# Fitting a helical minibinder to a DUF1540 domain

The target, a DUF1540 domain-containing protein from Bacillota, posed a problem of mixed chemistry. Its binding site, made largely of loops, placed acidic side chains and exposed backbone groups beside small nonpolar patches. Covering nonpolar surface generally promotes association, but stripping water from nearby polar groups is costly unless they find new partners. All structures and binding effects described here were predicted by computation, and none was measured in a laboratory.

Target sequence: MTKLNCCVESCAFNKSECCCLNNIEVGGHKAEAPTNTCCQSFEEKSEAFTNDAMEPEMHLEVACEAKNCVYNSQGMCDAEHIDIAGISASAIGETLCATFHCE

Starting binder sequence: GKEELKARLSKYLDDKQAEKLTELFYRMLKNNKEASGREGFSKSDRENILETIEALLTQYFKRLENEEKREKLLEIFEEVLKAQ

Predicted starting complex, target first:
């Protein structure tokens, strides 16, 4: 379980800087920088799709394709805290994991 | 520190976004030190942090078509990161 802070307010699952999903997928198989990653679970918020009835999760399971990341343990994130970012993101490719680090 | 950076960002971003970006930036600095085990930041570390900030600002100002504000904000982050 990883603590998640999500700044992607345009995401349908974002509530109070947390995520309403209990698991997410982070993309970026060949990532070498945070900008090469994304939250593949992102869906754009709309009038027809809201999260009023959902409850946010502070900790969740994070599956991650970015095997170069120091926090990737057999396809799962073992970081204590991650940040998902994307100011005004309207697509998966406009999101990123700001905690990604590779040596 | 944080309050000073937030105040500088608030000249170009609304207060909510300025606060969020400030918190994110300092978490990125903290996480980088922990992951690398270094007290300072390598050239590569600085480039990755700035590239991330630039990507986020570009997304924001793309919709507002305000390249001047984006560049001024980037200069602020470059200055602050250099002082780290």
């Amino acid at each position: 379980m990883t603590k998640l802070n999500c700044c992607v307010e345009s995401c349908a699952f974002n509530k109070s800087e947390c995520c309403c999903l209990n698991n997410i997928e982070v993309g970026g198989h060949k990532a070498e920088a945070p900008t090469n990653t994304c939250c593949q679970s992102f869906e754009e918020k709309s009038e027809a799709f809201t999260n009023d009835a959902m409850e946010p999760e502070m900790h969740l399971e994070v599956a991650c394709e970015a095997k170069n990341c120091v926090y990737n343990s057999q396809g799962m994130c073992d970081a204590e805290h991650i940040d998902i970012a994307g100011i005004s993101a309207s697509a998966i490719g406009e999101t990123l994991c700001a905690t990604f680090h590779c040596e | 520190g944080k309050e000073e950076l937030k105040a500088r960002l608030s000249k170009y971003l609304d207060d909510k976004q300025a606060e969020k970006l400030t918190e994110l930036f300092y978490r990125m600095l903290k996480n980088n030190k922990e992951a690398s085990g270094r007290e300072g930041f390598s050239k590569s570390d600085r480039e990755n942090i700035l590239e991330t900030i630039e990507a986020l600002l570009t997304q924001y100002f793309k919709r507002l078509e305000n390249e001047e504000k984006r560049e001024k904000l980037l200069e602020i982050f470059e200055e602050v990161l250099k002082a780290q």

The 84-residue binder met the target mainly through helices 2 and 3. Helix 2 ran from target E9 past D83 to H101, while helix 3 lay against target P34, I87 and L96. All mutations were in the binder. Each mutant was made from, and compared with, the best design so far, called the template.

## Helix 2 and the flanking positions of helix 3

The first mutant was S36->E + A55->E. Binder S36 had only grazed target H101 and E103, as A55 had target T35. The pair was predicted to be neutral, and the starting design remained the template. Binder E36 hydrogen-bonded to target H101 and rested against it, while E55 stayed marginal. Any gain may have been offset by binder L56 losing contact with target G86 and L96.

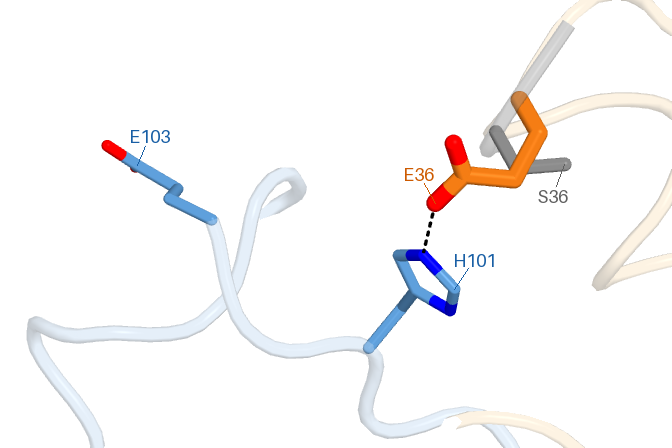
S36->E is shown with target H101 and E103, with the old side chain gray, the new one orange and target residues blue. These views use one predicted model apiece and draw its polar contacts as dashes; the discussion ignores those that don't recur across predictions.

In L24->M + N32->Y, the leucine had rested against target D83 and the asparagine had brushed target H101. The calculation disfavored this mutant. The methionine reached target A98 as well as D83, and the tyrosine lay against target H101. However, binder L56 lost target G86 and I87, a possible cost of accommodating the new side chains.

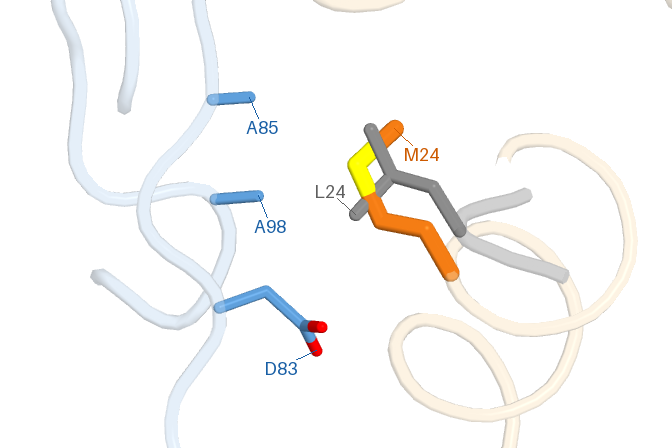
L24->M is shown with target D83, A85 and A98.

K62->R replaced a helix 3 lysine that formed a salt bridge with target E94. It was predicted to be beneficial and entered the template. Arginine kept the bridge and binder N48 gained contact with target A33, although binder L56 lost target L96 and binder R63 lost its hydrogen bond to the target S88 backbone. The broad guanidinium group may pair better with a carboxylate, but the contacts alone did not explain the gain.

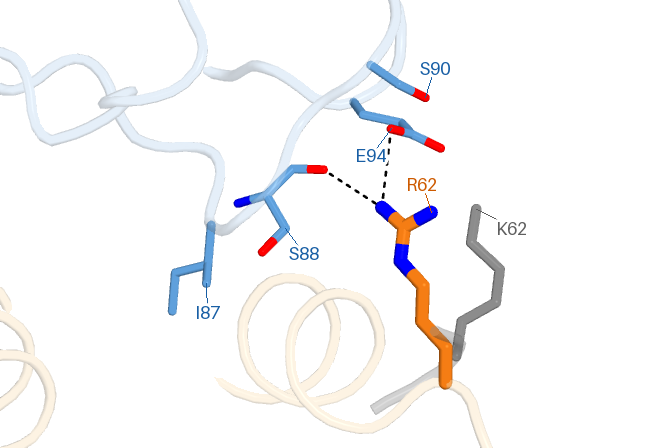
K62->R is shown with target I87, S88, S90 and E94.

K20->A + D45->F altered a helix 2 lysine paired with target E9 and E17, and a helix 3 aspartate that skimmed target H101. The mutant was predicted to bind much more weakly. Alanine scarcely reached target C7, and although phenylalanine settled against target H101, binder A35 lost its own contact there. The salt bridge from binder R38 to target E103 also disappeared, so both ends of the interface probably suffered.

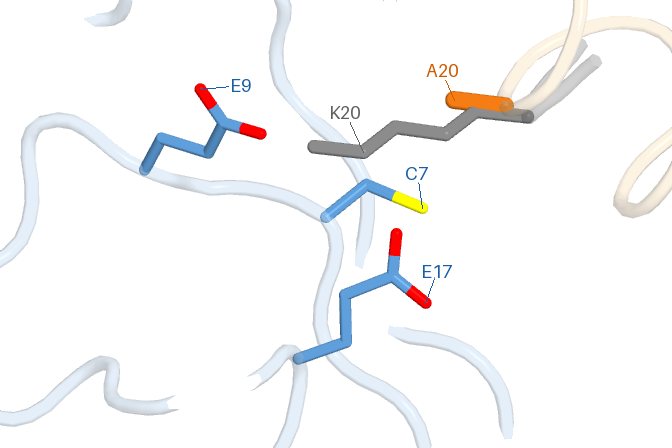
K20->A is shown with target C7, E9 and E17.

Before R27->Q + S36->N, the helix 2 arginine lay against target H81 and D83, forming a salt bridge with the latter, while the serine grazed target H101 and E103. The pair was predicted to be harmful. Glutamine hardly reached target D83, and asparagine remained peripheral. Binder N31 gained hydrogen bonds to target Y71 and T99, which apparently did not repay the loss of salt bridges from binder R27 and R38.

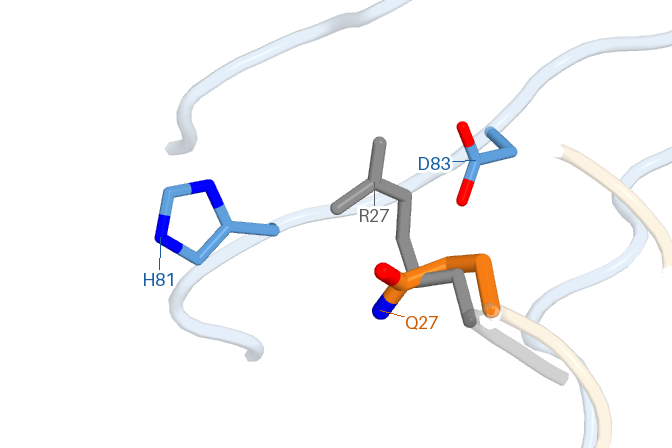
R27->Q is shown with target H81 and D83.

A35->G + D45->N changed a helix 2 alanine seated against target H101 and the aspartate at that histidine's edge. The calculation strongly disfavored the combination. Both replacements made only glancing contact with the histidine, and binder R38 lost target E103. Glycine removes a methyl group and tends to loosen helices, a plausible cause that could not be separated from the loss of the aspartate.

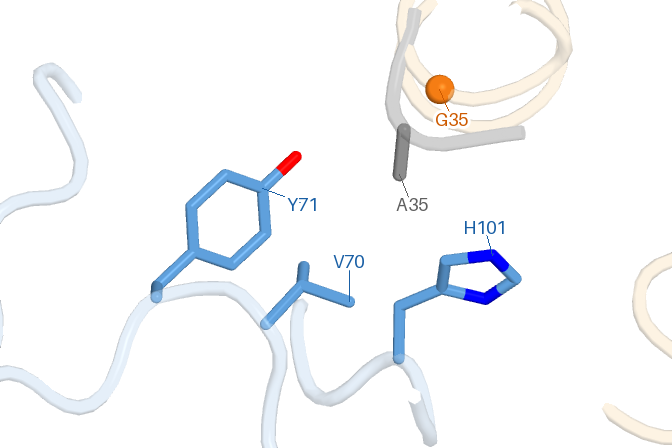
A35->G is shown with target V70, Y71 and H101.

## The central faces of helices 2 and 3

In T52->V + K72->R, the helix 3 threonine had sat against target P34 and L96, whereas the helix 4 lysine had no lasting target contact. This mutant was predicted to bind more tightly, and both mutations were carried forward. Valine kept the same partners, though binder Q59 stopped packing against target E94. Exchanging a hydroxyl for a methyl probably suited the nonpolar patch, but binder R72, still away from the target, could have contributed indirectly.

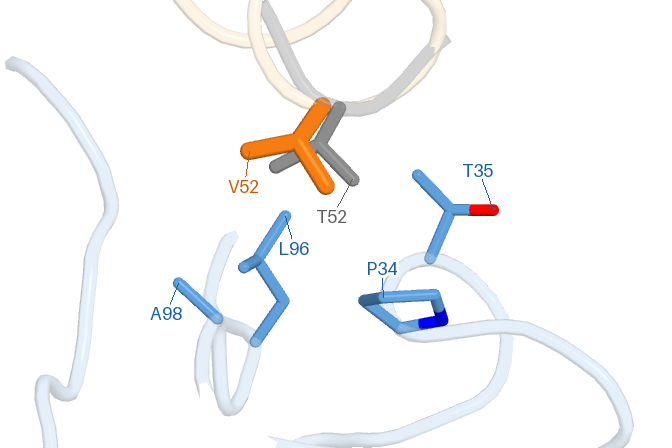
T52->V is shown with target P34, T35, L96 and A98.

E51->P + L56->Y lay within helix 3, where the glutamate had hydrogen-bonded to target T35 and the leucine had covered target A85, G86 and I87. The result was predicted to be highly deleterious. Proline lost the hydrogen bond, and tyrosine contacted target C7 and I87 but left A85 and G86. Proline may have distorted the helix, and the aromatic ring may have been too bulky.

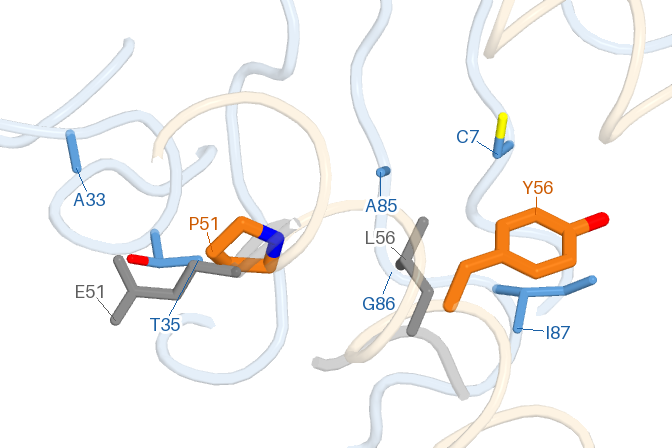
L56->Y and E51->P are shown with target C7, A33, T35, A85, G86 and I87.

L24->I + E51->D exchanged the leucine on target D83 and the glutamate on target T35 for close chemical relatives. The pair was disfavored by the calculation. Isoleucine made no persistent contact, and aspartate lost the hydrogen bond. Branching nearer the backbone in one case, and a shorter chain in the other, probably put the partners out of reach.

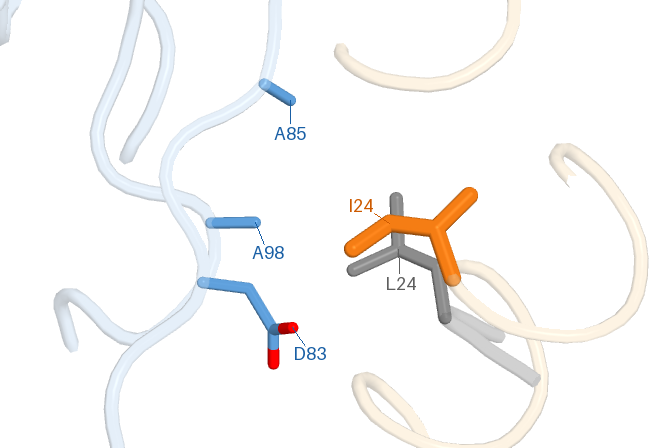
L24->I is shown with target D83, A85 and A98.

R27->Y + S36->Q replaced the arginine paired with target D83 and the serine bordering target H101. The mutant was predicted to be very harmful. Tyrosine nevertheless lay against target H81, D83 and T99, hydrogen-bonding to T99 and the H81 backbone, while glutamine stayed marginal. These neutral contacts seemed a poor substitute for the salt bridge.

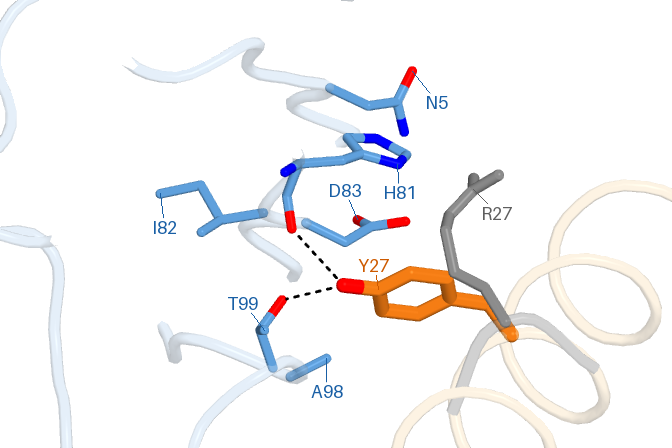
R27->Y is shown with target N5, H81, I82, D83, A98 and T99.

R27->H + Q59->L changed the same arginine and a helix 3 glutamine that touched target G86 and I87 and hydrogen-bonded to the target backbone at I87 and E94. Weaker binding was predicted. Histidine offered target D83 a hydrogen bond in place of the salt bridge, and leucine spread over target G86, I87, A89 and E94. Histidine is usually uncharged and a leucine side chain cannot hydrogen-bond, so either mutation could have been responsible.

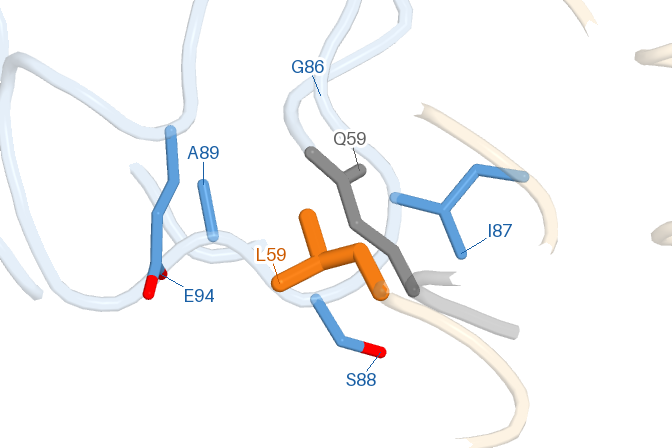
Q59->L is shown with target G86, I87, S88, A89 and E94.

In A35->N + R62->M, the alanine had rested on target H101, and the arginine had engaged target E94 and the S88 backbone. The calculation heavily disfavored this mutant. The binder shifted, with asparagine hydrogen-bonding to the target backbone at E80 and H81 and methionine finding no stable partner. Losing a salt bridge while enlarging a small contact residue may have unsettled the original fit.

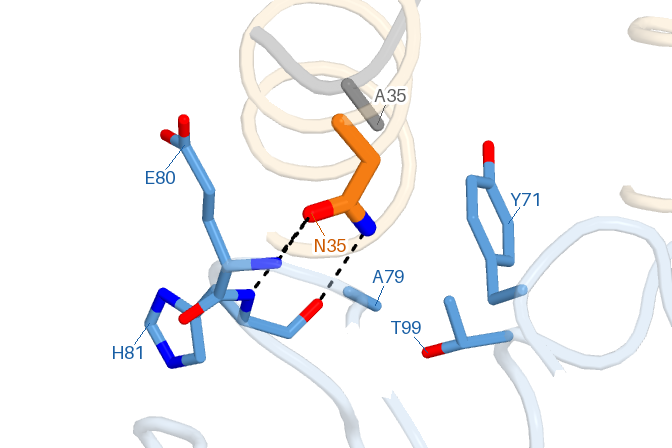
A35->N is shown with target Y71, A79, E80, H81 and T99, with the old binder overlaid on the new pose.

L24->H changed only the leucine lying against target D83. It was predicted to be severely deleterious. The binder could not be placed reliably, so no new contacts could be assigned. Together with the methionine and isoleucine mutants, this suggested a preference for leucine's particular nonpolar shape.

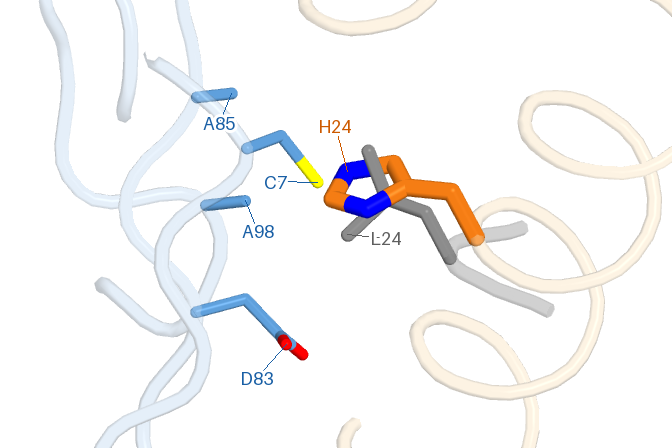
L24->H is shown with target C7, D83, A85 and A98.

## The edges near target E9 and E103

K20->M + L74->M replaced the lysine bridging target E9 and E17 and a helix 4 leucine with no regular target contact. The pair was predicted to be helpful, and the mutant became the template. Binder M20 lay against target C7 and I87, binder N31 gained hydrogen bonds to target Y71 and the T99 backbone, and binder M74 stayed outside the interface. Nonpolar contact, which the earlier alanine was too short to supply, may have outweighed the lost salt bridges, although neither methionine was tested alone.

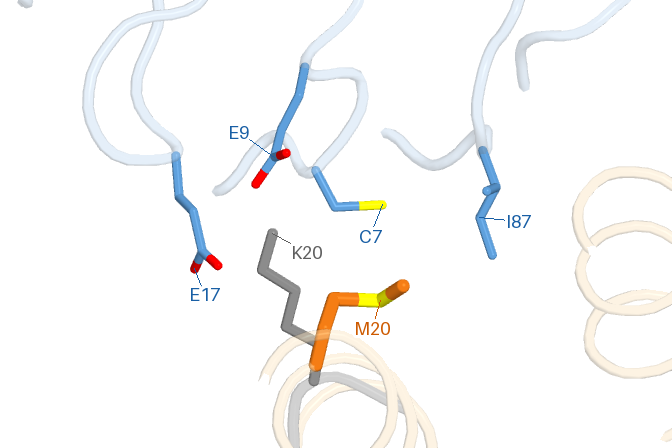
K20->M is shown with target C7, E9, E17 and I87.

D45->E lengthened the aspartate that skimmed target H101. This mutant was predicted to bind far more weakly. The new carboxylate sat close to target E103, while binder A35 lost target Y71 and binder Q59 stopped packing against target I87. Charge repulsion was a likely contributor here. The earlier uncharged replacements, though paired with other mutations, hinted at a broader preference for aspartate itself.

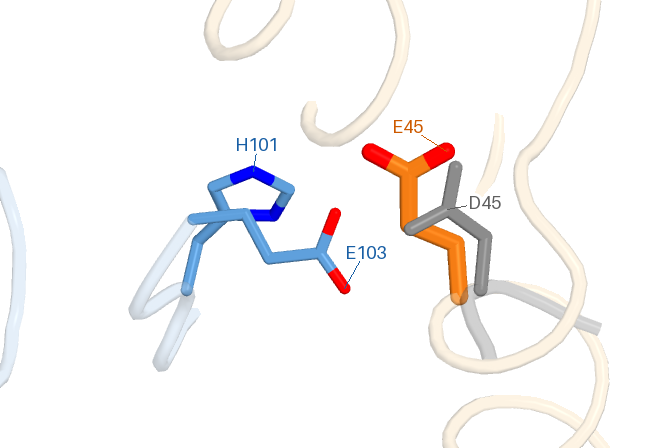
D45->E is shown with target H101 and E103.

R38->E reversed the charge of a loop arginine that formed a salt bridge with target E103. It was predicted to be deleterious. Glutamate held no lasting contact, and binder N31 lost target Y71 and T99. An acid could not preserve the bridge, whose loss probably loosened this edge.

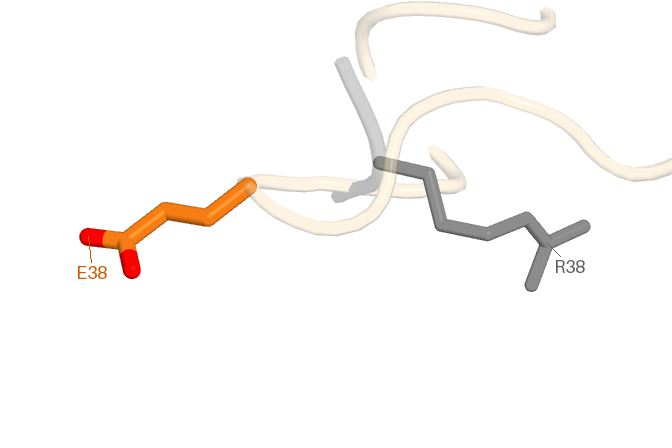
R38->E is shown with the old binder overlaid on the new pose and no target residue near enough to draw.

## The whole interface

The best design carried K20->M + T52->V + K62->R + K72->R + L74->M. The calculation strongly favored it over the starting binder and modelled its interface with confidence.

Final binder sequence: GKEELKARLSKYLDDKQAEMLTELFYRMLKNNKEASGREGFSKSDRENILEVIEALLTQYFRRLENEEKRERLMEIFEEVLKAQ

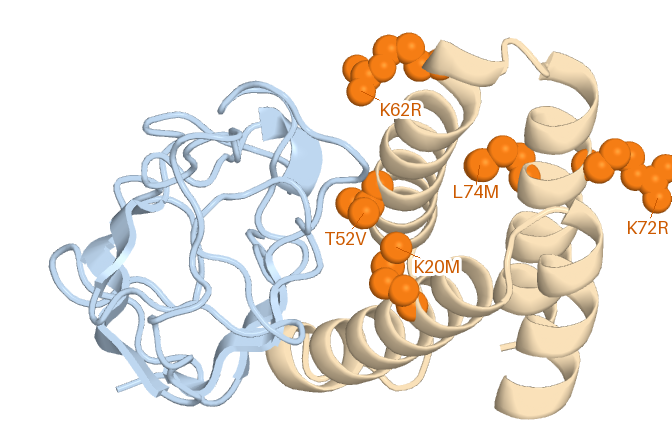
The final complex is shown with the target pale blue, the binder pale orange and side chains that differ from the start as orange spheres.

The predictions favored well-fitted nonpolar side chains along both helices: binder M20 on target C7 and I87, L24 against target D83, V52 on target P34 and L96, and L56 across target A85 to I87. Binder M28 and Y60 added packing but were never varied. Around these, the predictions favored arginines at binder positions 27, 38 and 62, facing target D83, E103 and E94 respectively. Binder N31, E51 and Q59 supplied hydrogen bonds, and a small alanine at binder position 35 fitted against target Y71 and H101.

The calculation disfavored glutamate near target E103, uncharged replacements for those arginines, and mutants with proline or glycine in the contact helices. It also favored leaving binder L24 and D45 unchanged. Only binder positions 24, 38, 45 and 62 were mutated singly, so the other preferences were less certain. Added contacts were generally not enough when they came at the expense of existing packing or an arginine salt bridge.